User: A lone aspartate stands out among the uncharged residues of this site, on a leucine-rich repeat protein from Flavobacteriaceae.

The target is: MKPLFLLLSFFLSIMSYSQTVEIPDKNFEKALIDLKIDSDQTVNGKILKSDVLKVVFLDISGKKIKNLKGIEAFTSLIFLDCSNNPLTYLDISQNIGLTAFSVISIM

The starting 71-residue minibinder is: MMILELYFKRDDGKLIKAVVEKEDDDEEFAKKVREKLKNAAKDGTHDEFLEELKKENEENPDYFRLTYEEL

Modelled complex:
Amino acid sequence: MKPLFLLLSFFLSIMSYSQTVEIPDKNFEKALIDLKIDSDQTVNGKILKSDVLKVVFLDISGKKIKNLKGIEAFTSLIFLDCSNNPLTYLDISQNIGLTAFSVISIM
Amino acid sequence: MMILELYFKRDDGKLIKAVVEKEDDDEEFAKKVREKLKNAAKDGTHDEFLEELKKENEENPDYFRLTYEEL
């Protein structure tokens, strides 16, 4: 019984580390690479969940981003600047730790 | 015309929407304001951020317009 419990705990840890978040907007994923958040350094439509959970402050302003799908997994965010992007989709209802964010409309 | 929409929580937990309007497209000013909001989030000083923005608007009423409301 003890070895099975230890194996289950180990698998849960590995599964949590290896989970990915879909980032369908290429400009959003490229911004995360440029900010050194995406450890795999490739635009492949996904990022490790372990990479996004570390992010507390995110400035992705002016990145030509249309869709912030995937932002809902950034559950440690306190601050988000997504201004100056042609956003057509933004859902921060899951980002309950946000205390400040900026969305700008020019013209 | 520049429009900057800022959302932040005050110390009492109320969510504020602040709108800054400027007649010209002043990207340097907008960037400075957003950086101040980021610093306020870092330090937990959102009330001080709002008061500073109000003071700047009062000292220079023709430079930008400020409106804000509790959500």

How do they meet?

Expert: The binder's first strand pairs with target T99 and F101. Its first helix covers target F57 and F79 and reaches that aspartate, D81. All structures and binding effects here are computed, not measured.

User: Binder E5, in the first strand, only grazes target residues F101 to I104. Does E5D gain or lose affinity?

Expert: Neither; predicted affinity is conserved. D5 forms backbone hydrogen bonds with target S102 and I104 and rests against I104, without evident benefit. The starting design remains the baseline, the best so far, on which each candidate is built.

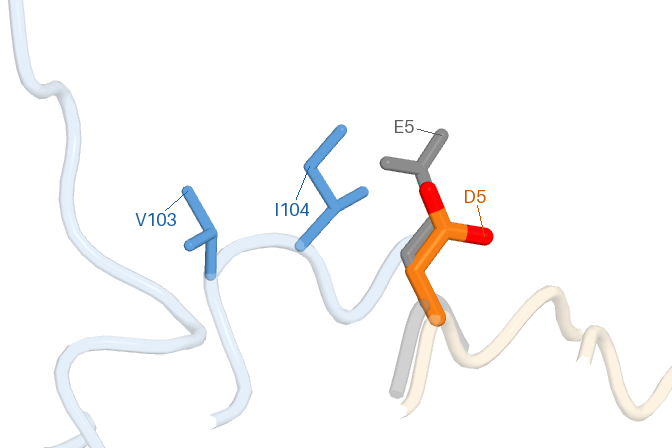
E5D beside target V103 and I104, with the old side chain gray, the new one orange and target residues blue. Here and below, any dashes link polar atoms that lie close in one sampled model; the text counts only contacts that most of the models share.

User: E35, in the binder's first helix, has no lasting target contact. What's the outcome of E35K?

Expert: No meaningful predicted shift, so the baseline stays. K35 makes no lasting contact either, which probably explains why reversing the charge matters little.

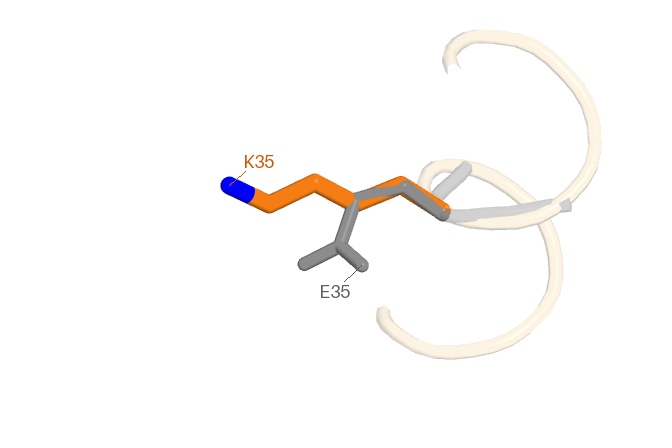
E35K, with no target residue near enough to draw.

User: Back at the lightly touching E5, does E5Y impair binding?

Expert: Yes, predicted binding is severely impaired, and no reliable complex emerges. A bulky ring may disrupt strand pairing where a shorter acid fits.

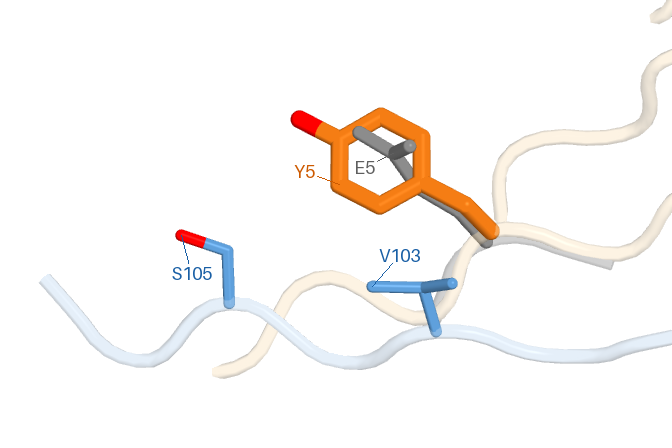
E5Y near target V103 and S105.

User: Binder K9 pairs with target T99 through the backbone and also packs against it. K9S: gain, loss, or wash?

Expert: A predicted loss. S9 keeps the backbone bond but loses the packing, suggesting that lysine's long side chain contributes.

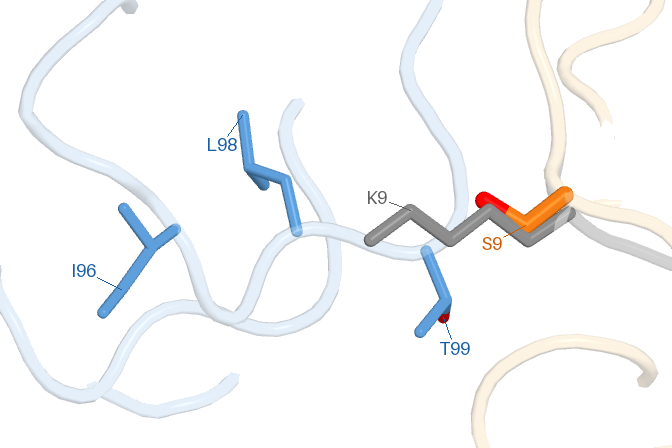
K9S near target I96, L98 and T99.

User: In the binder's first helix, E27 has no steady contact and A41 touches target F79. How does affinity change with E27K plus A41H?

Expert: It is predicted to drop sharply, with no dependable pose. Histidine might crowd target F79, but the two replacements cannot be separated.

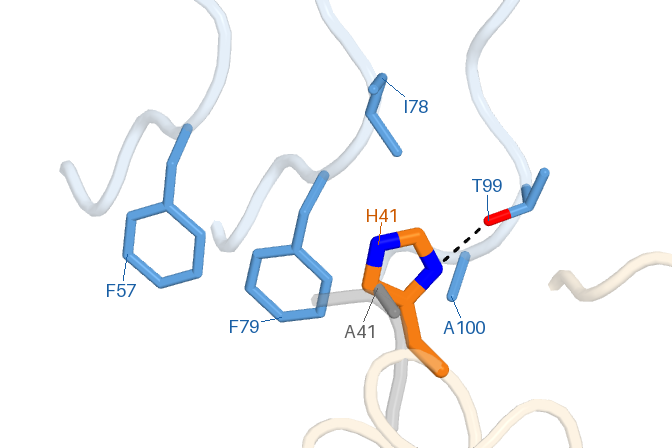
A41H among target F57, I78 and F79.

User: Binder R34 forms a salt bridge with target D81 and a hydrogen bond with S83, while E5 skims the target strand. What comes of E5N with R34Y?

Expert: A large predicted reduction, leaving the binder's placement uncertain. Tyrosine cannot supply the charge for that salt bridge, though E5N may share responsibility.

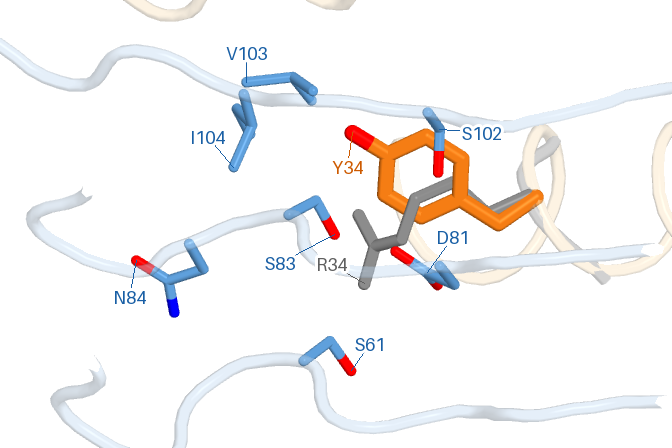
R34Y near target D81 and S83.

User: Binder L6, in the first strand, brushes target F101 and S102, and E27 has no regular partner. Does L6Y with E27S impair binding?

Expert: Yes, heavily, according to the prediction, which finds no convincing pose. The sparse original contacts don't explain why.

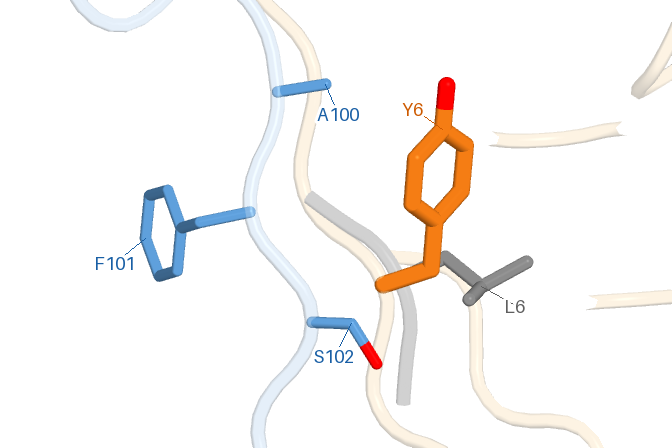
L6Y beside target A100, F101 and S102.

User: D25, in a binder loop, rests on target M107. Is D25I a gain, loss, or wash?

Expert: A modelled loss. I25 lies against target I106 instead. That hydrophobic contact apparently doesn't make up for losing the original one, or for removing an aspartate that may shape the loop.

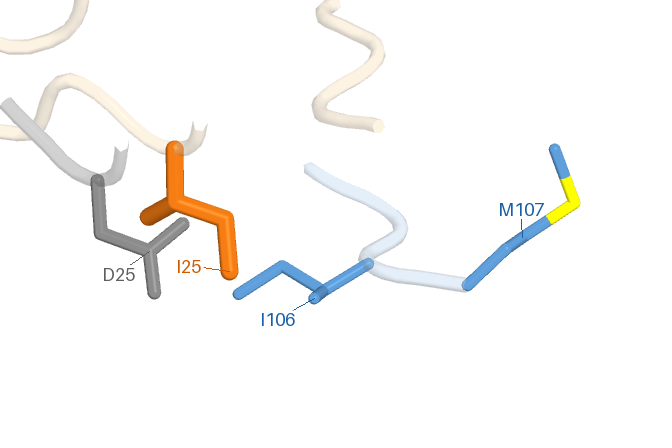
D25I near target I106 and M107.

User: Binder K9 holds target T99, and the helical K38 lies across target F57 and F79. Does K9L with K38W gain or lose affinity?

Expert: It loses a great deal of predicted affinity and has no trustworthy pose. Tryptophan may be too bulky where a flexible lysine fits, but K9L could also contribute.

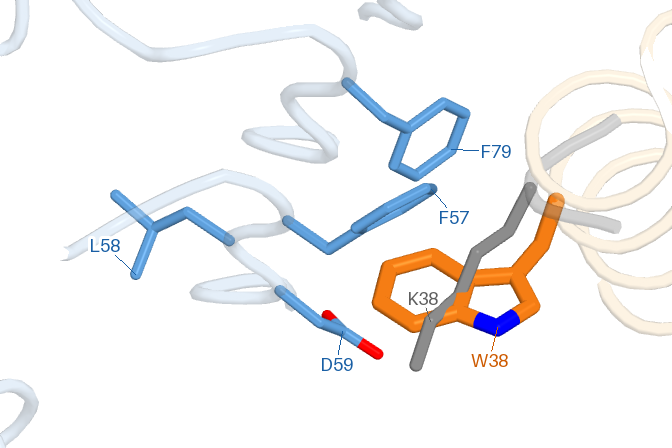
K38W near target F57, D59 and F79.

User: Binder L37 sits on target F79 and A100, next to K38 on target F57 and F79. What's the outcome of L37W with K38N?

Expert: A steep predicted reduction, without a settled complex. Enlarging one side chain while shortening its neighbor plausibly spoils the helix's fit against the aromatic rings.

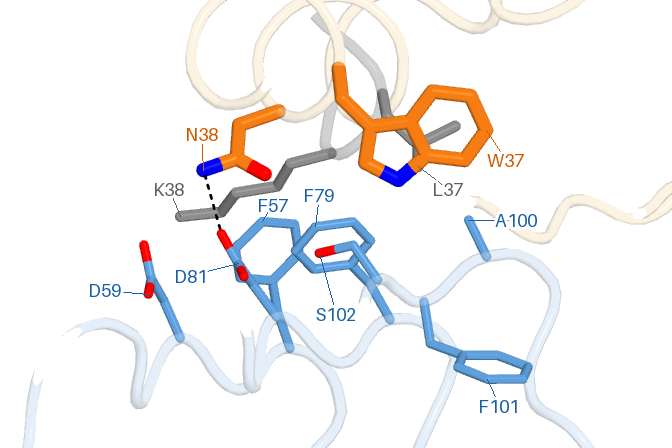
L37W and K38N near target F57, F79 and A100.

User: Do E5R and L37R together impair binding, replacing the binder's light strand contact and its leucine on target F79 and A100?

Expert: Yes, predicted binding falls drastically, and the pose is unresolved. Burying a charge against nonpolar residues is probably costly, though R5 is also suspect, given the tyrosine result there.

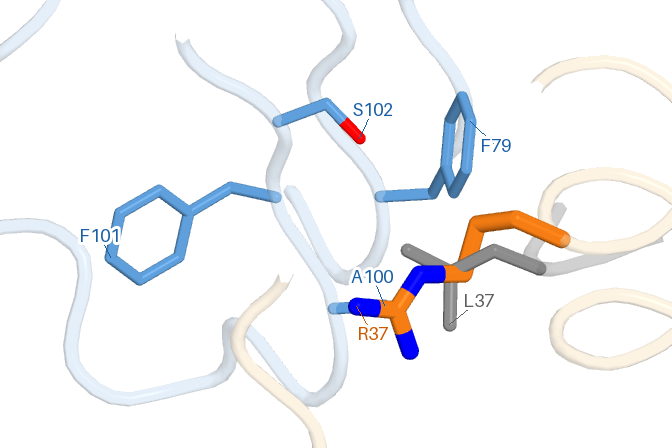
L37R near target F79 and A100.

User: Take binder K9, on target T99, and K38, on target F57 and F79. K9H with K38L: gain, loss, or wash?

Expert: A computed loss. H9 keeps the backbone pairing and hydrogen-bonds to target L98's backbone, but stops packing on T99. L38 still covers both rings. Binder I3 gains a backbone bond to target S105, while binder H46 trades its bond to target T99 for packing on A100. As with K9S, lost packing at position 9 may matter. The baseline is still the starting design.

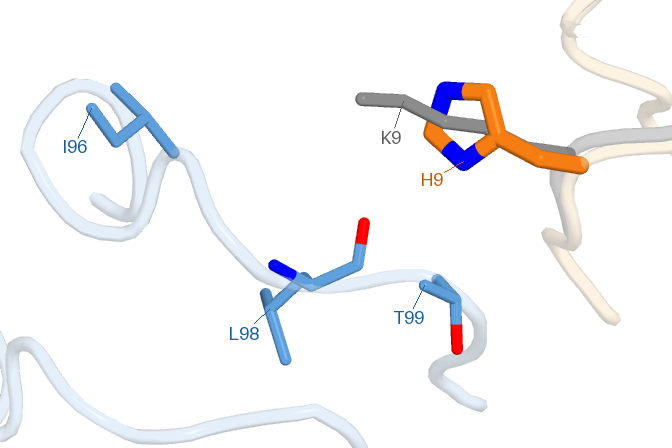
K9H near target I96, L98 and T99.

User: L15, in the binder's second strand, has no steady contact, and R34 binds target D81 and S83. What happens to affinity with L15W and R34K?

Expert: It gains predicted affinity, and this candidate becomes the baseline. W15 reaches target L98, T99 and F101. K34 keeps the salt bridge and hydrogen bond and also packs on target D81, while binder I3 picks up target I106. The broad indole ring plausibly covers surface that leucine misses, although neither replacement is tested alone.

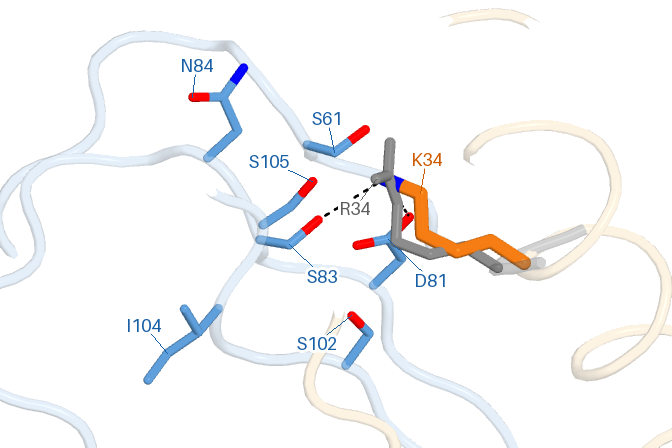
R34K near target D81 and S83.

User: Binder K34 now engages target D81 and S83. H46, in the second helix, touches target T99 and hydrogen-bonds to its backbone. What's the outcome of K34A with H46R?

Expert: A predicted reduction, so neither is kept. A34 hardly reaches target F79 or D81, and R46 touches target T99 without the hydrogen bond. Binder I3 gains a backbone bond to target S105, but binder E27 loses a contact it has with M107 in this baseline. The missing salt bridge is a likely cause, though not an isolated one.

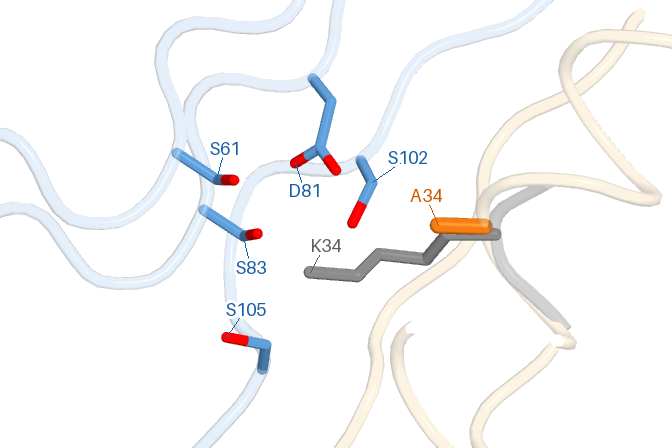
K34A near target D81 and S83.

User: Binder L6 still grazes target F101 and S102, and K34 holds target D81 and S83. Does L6F with K34R impair binding?

Expert: No, it improves predicted binding, and both enter the baseline. F6 packs on target S102, R34 keeps the salt bridge, and W15 adds target A100. Binder I3 loses its packing on target I106, and binder H46 its bond to target T99. Phenylalanine may fill the space better than leucine. The earlier tyrosine could differ through its hydroxyl or its accompanying E27S, so the credit is uncertain.

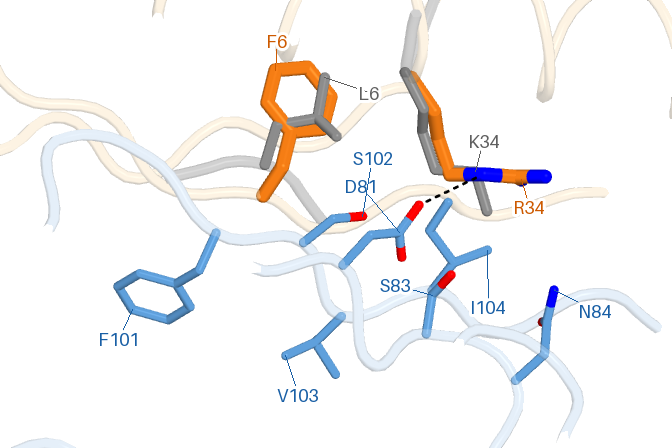
L6F and K34R near target D81, F101 and S102.

User: Binder A41 touches target F79. Is A41T a gain, loss, or wash?

Expert: A predicted gain, and it is carried forward. T41 contacts target F57, I78, F79 and A100. A small branched side chain seems to fill a hollow that alanine leaves partly empty and histidine may overfill.

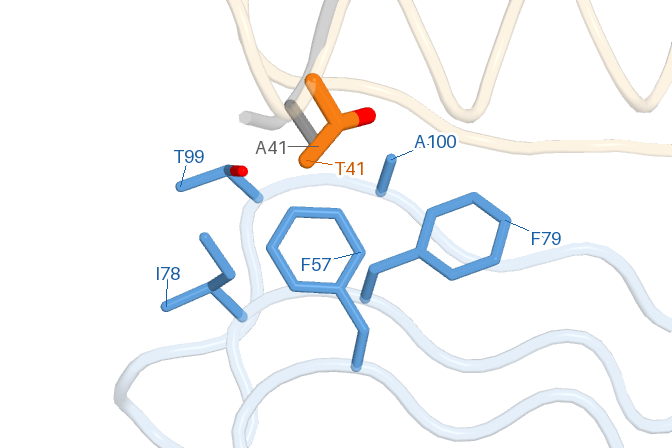
A41T among target F57, I78, F79 and A100.

User: Which design is best overall?

Expert: The one carrying L6F, L15W and A41T, with R34 restored. Its modelled interface is confident, and its predicted binding is far better than the starting design's.

Its sequence is: MMILEFYFKRDDGKWIKAVVEKEDDDEEFAKKVREKLKNATKDGTHDEFLEELKKENEENPDYFRLTYEEL

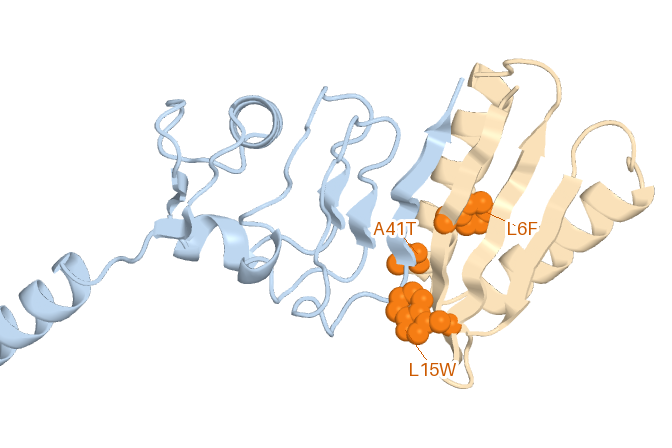
The final complex, target pale blue and binder pale orange, with side chains that differ from the start as orange spheres.

User: What does this target want from a binder?

Expert: The predictions favor a paired strand beside a closely fitted helix. Binder I3, E5, Y7 and K9 make backbone bonds along the target from I106 to T99. Position 5 accepts either acid, and position 9 does best with lysine packed on target T99. The best design also places aromatic F6 on target S102 and W15 across target L98 to F101, though each arrives alongside another replacement.

On the helix, the predictions favor arginine or lysine at 34, facing target D81. Binder L37, K38, T41 and K42 cover the patch around target F57 and F79, with leucine at 37, a long flexible chain at 38 and compact threonine at 41. Binder D25 and H46 flank the interface, at target M107 and T99.

They argue against tyrosine at 5, serine at 9 and isoleucine at 25. Less certainly, since the evidence comes from paired replacements, they disfavor losing the positive charge at 34, adding charge at 37, or putting large rings at 37, 38 or 41.